# Substitutions in a nanobody directed at a NifU C-terminal domain protein

The target was an Actinomycetes NIF system FeS cluster assembly NifU C-terminal domain-containing protein, possibly a single domain of it.

Target sequence: MSELVDSATVDAALLQFTEMMATDGYVLSWSLSGEAAVVVRIDATADACADCLVPKPVIEAIMASALESTPYSLDHVVLPAGGH

Starting nanobody (VHH, 121 residues): QVQLVESGGGLVQAGGSLRLSCAASGFTFSNLYVHWYRQAPGKEREWVAAIYTRYGFEHYADSVKGRFTISRDNAKNTVYLQMNSLKPEDTAVYYCNVEEYYGLLESDSYWGQGTQVTVSS

The predicted pose of the binder on its target:
């Protein structure tokens, strides 16, 4: 009950993208970088389609737009680490 | 040999509808981030809507939400802007812009010639 973050609001705003990216093997998660700034993290599973990953500027524009209806804003997106 | 050709503009009464097309030829099968912009005389170019072709993610400027719909037809390599409930303030030249990505950060940007939309009161 001491949680100040309305995580359900952020989860709902990002749900469509979370589900669609999961079909290509990517897991979306998020955290706060301040009181109302959201960092979105995208991680690859073993089954991820490497060529399917959305370019960073595109993801950031879309996530920022999705959060506009919430008290939160996008800070940035962290893409999965590159392969070796 | 890439080309973007906008069409579908014209004169329409307030409350009417138009559908703009952006035919994108010469692009390789790739991830395209396609935008519509508009520019009224004496004003700065204004972003209107965008679609990302991989997943069909679409988003809109607040001024057009609920009235305009962006879509695409994969078979025709064409992006559409369906404009409903048009208002005189929608009068502008509408431009198609394609960002063609060749990585996670790098893209080339291409512009069409524009199509005039005029909404009379």
């Amino acid at each position: 009950m001491s949680e100040l973050v309305d995580s359900a609001t952020v989860d709902a705003a990002l749900l469509q993208f979370t589900e669609m990216m999961a079909t290509d093997g990517y897991v979306l998660s998020w955290s706060l970088s301040g009181e109302a700034a959201v960092v979105v993290r995208i991680d690859a599973t073993a089954d991820a389609c490497a060529d399917c990953l959305v370019p960073k500027p595109v993801i950031e524009a879309i996530m920022a737009s999705a959060l506009e209806s919430t008290p939160y804003s996008l800070d940035h997106v962290v893409l999965p680490a590159g392969g070796h | 040999q890439v080309q973007l050709v906008e069409s579908g503009g014209g004169l329409v009464q307030a409350g009417g509808s138009l559908r703009l097309s952006c035919a994108a030829s010469g692009f390789t099968f790739s991830n395209l981030y396609v935008h519509w912009y508009r520019q009224a005389p004496g004003k700065e170019r204004e972003w209107v809507a965008a679609i990302y072709t991989r997943y069909g993610f679409e988003h809109y400027a607040d001024s057009v939400k609920g009235r305009f719909t962006i879509s695409r037809d994969n078979a025709k390599n064409t992006v559409y802007l369906q404009m409903n409930s048009l208002k005189p303030e929608d009068t502008a030249v509408y431009y198609c812009n394609v960002e063609e990505y060749y990585g996670l950060l790098e893209s080339d940007s291409y512009w069409g010639q524009g199509t005039q939309v005029t909404v009379s009161s």

The site was largely helical. It comprised a hydrophobic surface (target F17, M20, M21, V58, I59, I62), an adjoining loop (L53, V54, P55) with L79 nearby, and the charged residues D24, D51, K56 and E68. Numbering ran sequentially along each chain, without an antibody scheme.

All structures and binding outcomes were computed predictions, unsupported by experiment. Each candidate was made from and compared with the best design so far, called the reference. Changes always refer to binder residues.

1. Y33A/L104V altered CDR1 Y33, which lay against target V58, and CDR3 L104, which touched target L53 and L79 and formed a backbone-to-backbone hydrogen bond with K56. The complex was predicted to be far looser than with the starting design, which remained the reference. No reliable binding geometry emerged. Both side chains became shorter, suggesting lost packing, but their effects could not be separated.

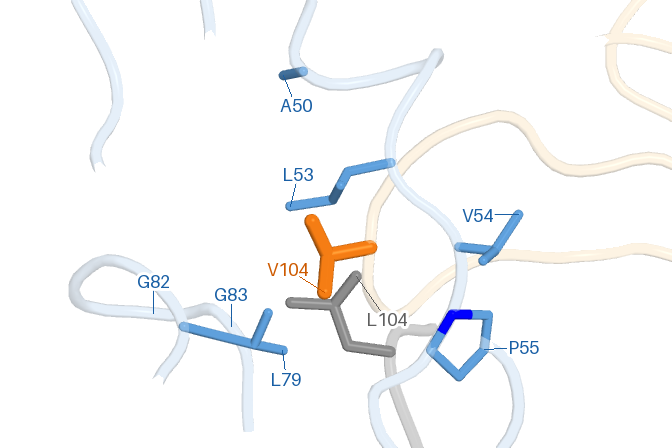
L104V near target L53, V54, P55 and L79, with the old side chain gray, the new one orange and target residues blue. Here and below, any dashes link polar atoms that lie close in one sampled model; only those that persist from model to model count as bonds in the text.

2. Y33S/L105I replaced the same tyrosine over target V58, together with CDR3 L105, which rested on target K56. Swapping these in was predicted to leave a much weaker binder, and the model could not place it with confidence. A small, polar serine probably could not cover the valine as a ring did, although the branching of isoleucine may also have mattered.

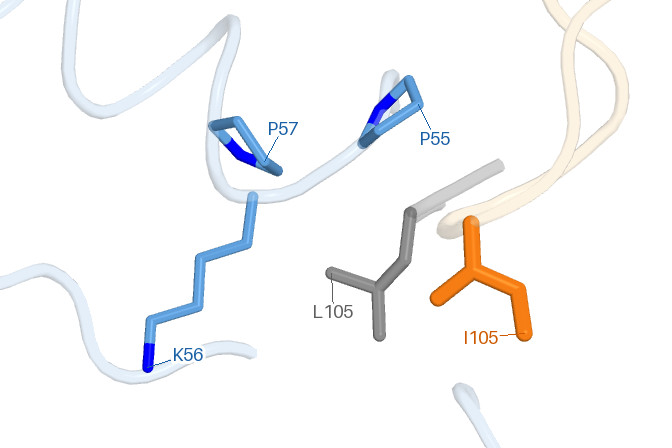
L105I beside target P55, K56 and P57.

3. R54V/H59Q changed two CDR2 residues. R54 formed a salt bridge with target D24 and touched C52, while H59 lay against target A61 and S65. The pair strongly disfavored predicted binding and left the new contacts undefined. Loss of the charge pair or of the histidine ring could have been responsible.

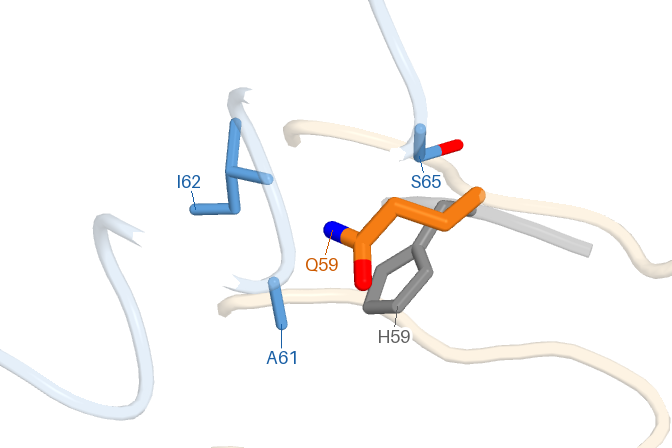
H59Q beside target A61, I62 and S65.

4. Y101V removed a CDR3 ring that spanned target P55, P57 and V58. Relative to the reference, predicted binding deteriorated sharply, and no dependable complex was obtained. This single change isolated the importance of Y101. Aromatic faces stack well on proline rings, and valine was presumably too short to cover them.

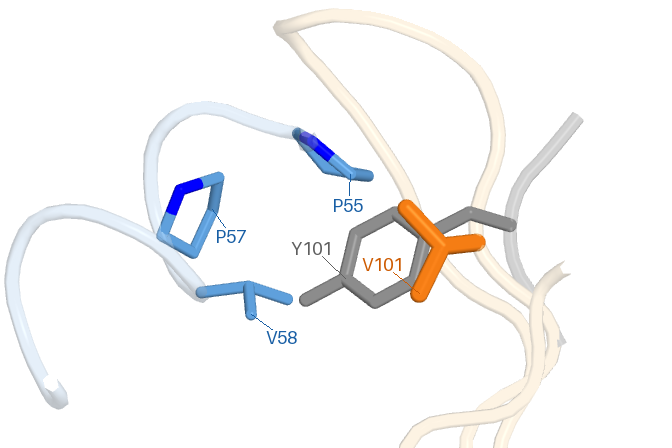
Y101V overlaid on the reference pose, with target P55, P57 and V58.

5. F57Y/Y101V combined that change at the target prolines with a hydroxyl on CDR2 F57, which contacted target F17, M20 and I62. The modelled complex was far looser than the reference, and its arrangement was uncertain. Because Y101V alone had been enough for a large loss, little could be inferred about F57Y.

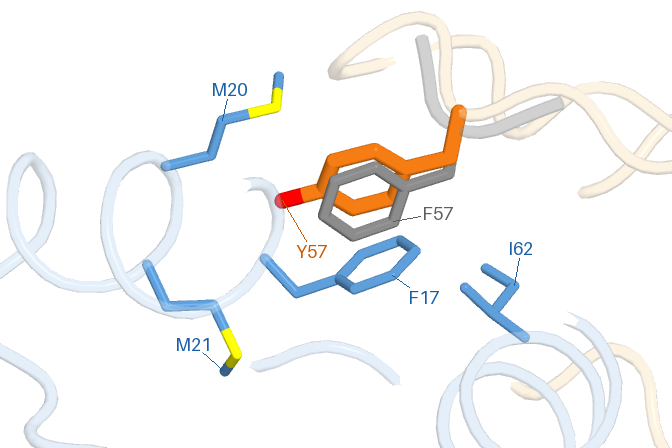
F57Y overlaid on the reference pose, with target F17, M20, M21 and I62.

6. L105Y/S107A altered CDR3 at L105, which touched target K56, and S107, which had no persistent target contact. The swap was predicted to give a stronger binder, and this candidate became the reference. Y105 still lay on K56, and A107 gained no steady partner. A ring may have covered the lysine's aliphatic stem better, or alanine may have influenced the loop's shape; the contacts did not settle the cause.

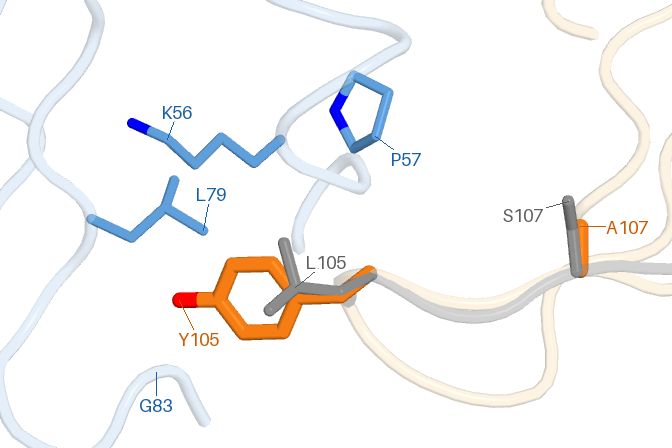
L105Y/S107A with target K56, P57, L79 and G83.

7. Y33L/Y52I made two tyrosines aliphatic: Y33 on target V58, and CDR2 Y52 on target V54, P55 and V58. These changes heavily disfavored computed binding, and no credible placement was found. Hydrophobicity alone apparently could not replace the shape or hydroxyl of at least one tyrosine.

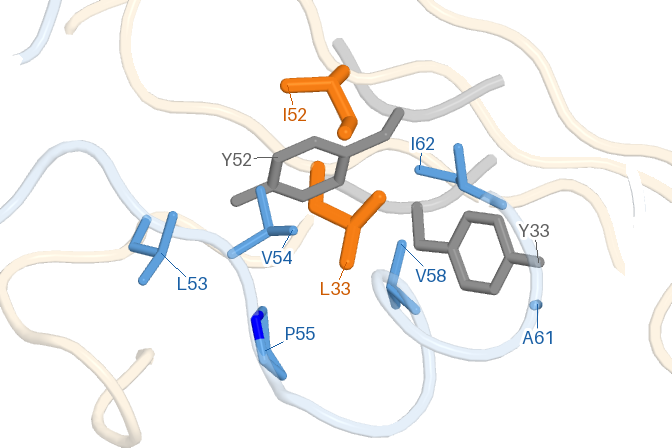
Y33L/Y52I with target V54, P55, V58 and I62.

8. Y101K/Y105I replaced the ring over target P55, P57 and V58 and the ring on target K56. Predicted binding fell far below that of the reference, with no trustworthy contacts to inspect. Like valine, lysine at 101 offered the prolines no flat face, and it might also have been repelled by target K56. The share due to Y105I was unknown.

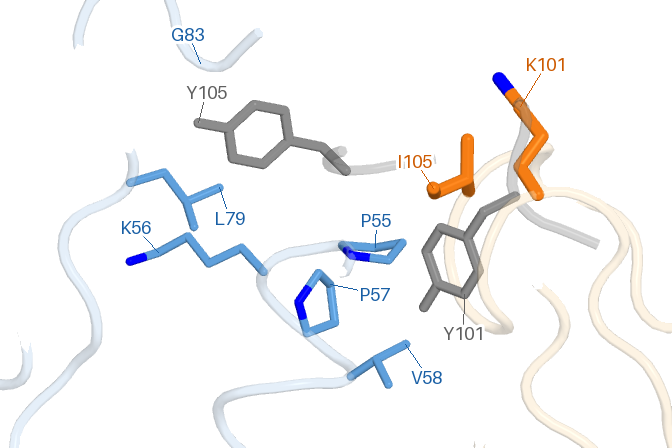
Y101K/Y105I overlaid on the reference pose, with target P55, K56, P57 and V58.

9. R54Y/Y55L changed neighboring CDR2 residues. In the current reference, R54 hydrogen-bonded to the target D51 backbone and touched C52. Y55 packed against target M20, D24 and V54 and hydrogen-bonded to D24 and the C52 backbone. The complex was expected to be much looser, and its geometry was unresolved. Leucine could not supply the tyrosine's side-chain hydrogen bonds, a plausible cost alongside removal of the arginine.

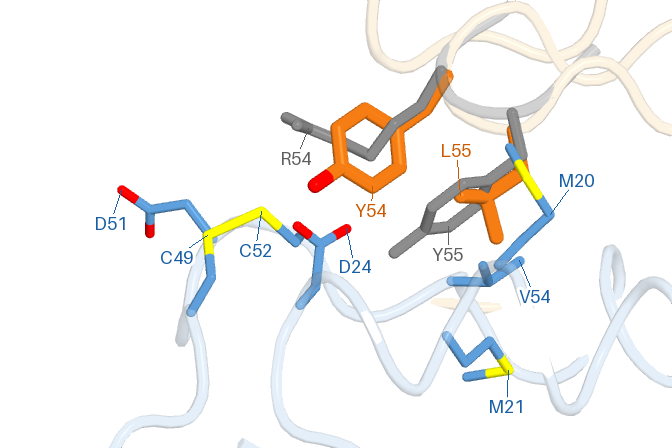
R54Y/Y55L overlaid on the reference pose, with target M20, D24, D51, C52 and V54.

10. R54W/L104W put tryptophan in place of R54, beside target D51 and C52, and L104, which now touched target L53, P55 and L79. The exchange yielded a far weaker binder in the prediction. W54 hydrogen-bonded to target D24 and still touched C52. W104 kept the backbone bond to target K56 and the L79 contact, but traded L53 and P55 for V54. Binder Y55 lost its bond to the target C52 backbone, suggesting that the added bulk disturbed the surrounding fit.

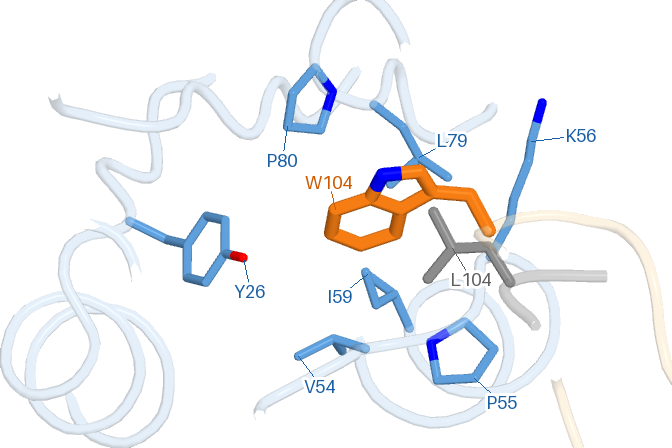
L104W with target V54, P55, K56, I59 and L79.

11. F57W enlarged the CDR2 ring facing target F17, M20 and I62. This change favored predicted binding and was carried into the reference. W57 retained those contacts and also reached target M21 and V54. The broader indole probably filled the hydrophobic surface more completely, helped by flexible methionines that could settle around it.

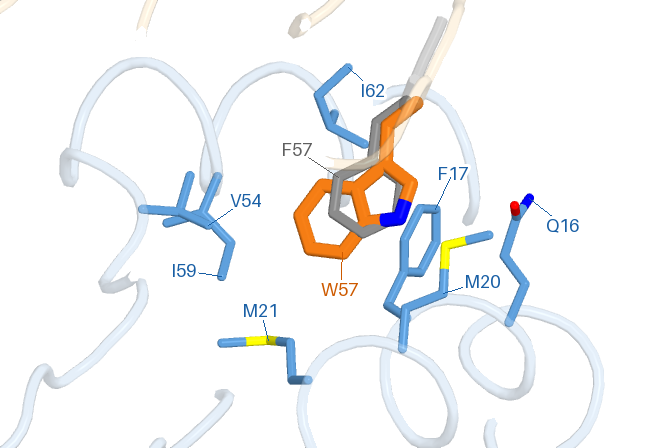
F57W with target F17, M20, M21, V54 and I62.

12. W57E/L104V replaced the indole on that hydrophobic surface and shortened the leucine on target L53, P55 and L79. Against the reference, computed binding deteriorated greatly, and the binder had no well-defined position. Burying a carboxylate among nonpolar residues was likely costly. L104V, shared with candidate 1, may have added to the loss.

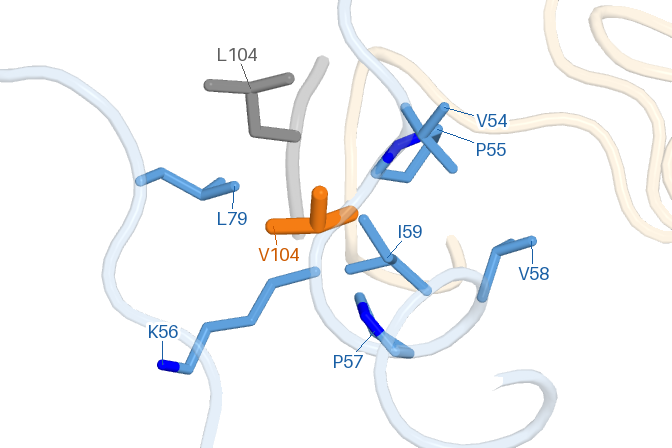
L104V overlaid on the reference pose, with target V54, P55, K56 and L79.

13. R54W/W57I exchanged the arginine at target D51 and C52 and the tryptophan at target F17, M20, M21, V54 and I62. A much looser complex was predicted, without a reliable structure. Isoleucine probably left part of the hydrophobic surface uncovered, although R54W had also been present in the unfavorable candidate 10.

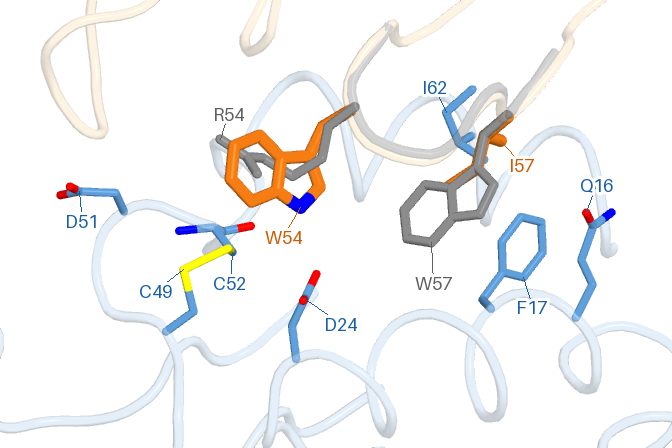
R54W/W57I overlaid on the reference pose, with target F17, D24, D51, C52 and I62.

14. Y52I/L104I altered Y52, on target V54, P55 and V58, and L104, on target L53, P55 and L79. Introducing both isoleucines was predicted to weaken the binder greatly. I52 touched target V54, V58 and I62 but not P55. I104 only grazed target L53 and P55, and its backbone bond to K56 was gone. Binder Y101 shifted from target P57 and V58 toward V54, which binder W57 no longer touched. Altered shape at one or both positions seemed to have unsettled the wider interface.

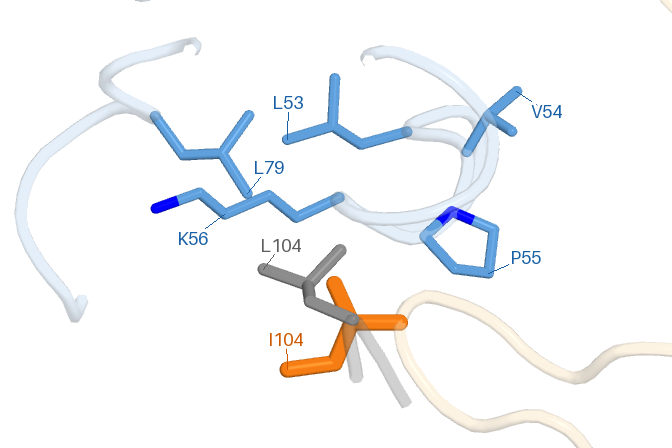
L104I with target L53, V54, P55, K56 and L79.

15. N31K/T53A changed CDR1 N31, which only brushed target P55, and CDR2 T53, which had no stable target contact. The pair favored modelled binding, and this candidate became the reference. K31 formed a salt bridge with target D51, while A53 remained without a steady partner. Binder Y33 also gained target I62, and binder W57 gained target I59. The new charge pair was a plausible cause, but an effect of T53A on CDR2 could not be excluded.

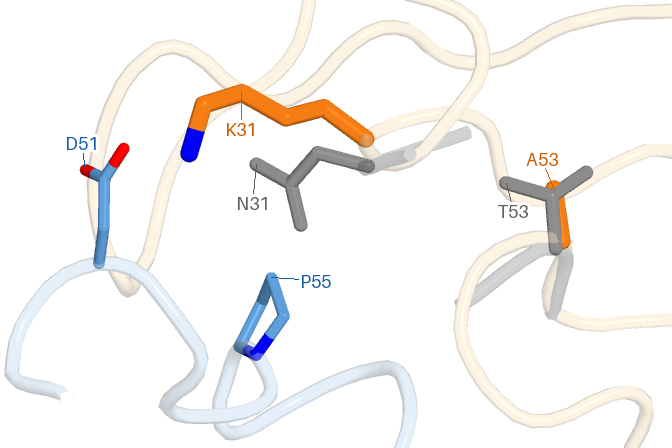
N31K/T53A with target D51 and P55.

16. Y33P/Y101V replaced Y33, now on target V58 and I62, and Y101, on target P55, P57 and V58. Relative to the reference, predicted binding deteriorated severely, and no convincing pose resulted. This agreed with the behavior of Y101V alone; proline may additionally have strained the backbone at 33.

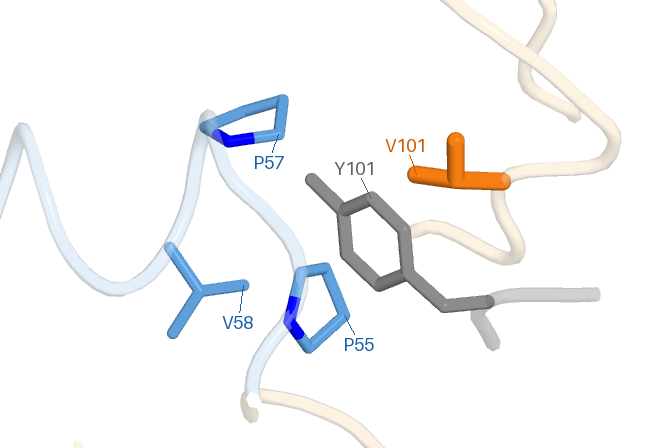
Y101V overlaid on the reference pose, with target P55, P57 and V58.

The best design was candidate 15, carrying N31K/T53A/F57W/L105Y/S107A. Its predicted binding was far better than that of the start, and its interface was modelled with moderate confidence.

Final sequence: QVQLVESGGGLVQAGGSLRLSCAASGFTFSKLYVHWYRQAPGKEREWVAAIYARYGWEHYADSVKGRFTISRDNAKNTVYLQMNSLKPEDTAVYYCNVEEYYGLYEADSYWGQGTQVTVSS

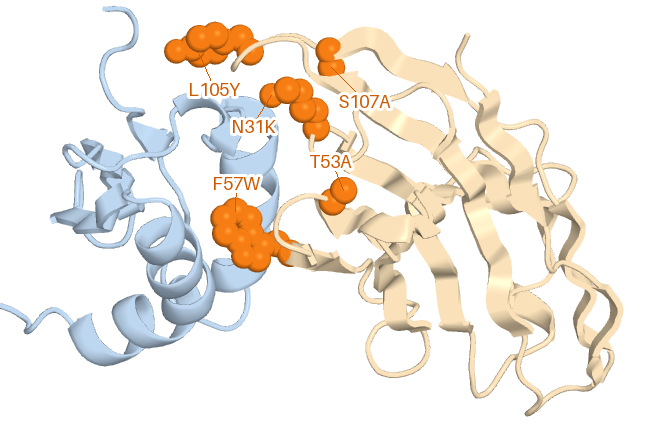
The final complex, with the target pale blue, the binder pale orange and side chains differing from the start as orange spheres.

Overall, the predictions favored broad aromatic side chains over the target's nonpolar surface. The clearest evidence came from single changes in the binder: tryptophan surpassed phenylalanine at 57, facing target F17, M20 and M21, and tyrosine far surpassed valine at 101, facing target P55 and P57. Paired changes suggested keeping binder Y33 and Y52 around target V58, and Y55 for hydrogen bonds to target D24 and C52. They also supported R54 beside target D51, H59 against the target helix, and leucine at 104, with its backbone bonded to target K56. Lysine at 31 near target D51 and tyrosine at 105 on target K56 were favored, each alongside an alanine change.

The predictions disfavored candidates that replaced interface rings with small, aliphatic or charged residues, put valine or an aromatic residue at 54, or reshaped L104, even to isoleucine. Most of these changes were tested only in pairs, so their individual costs remained uncertain.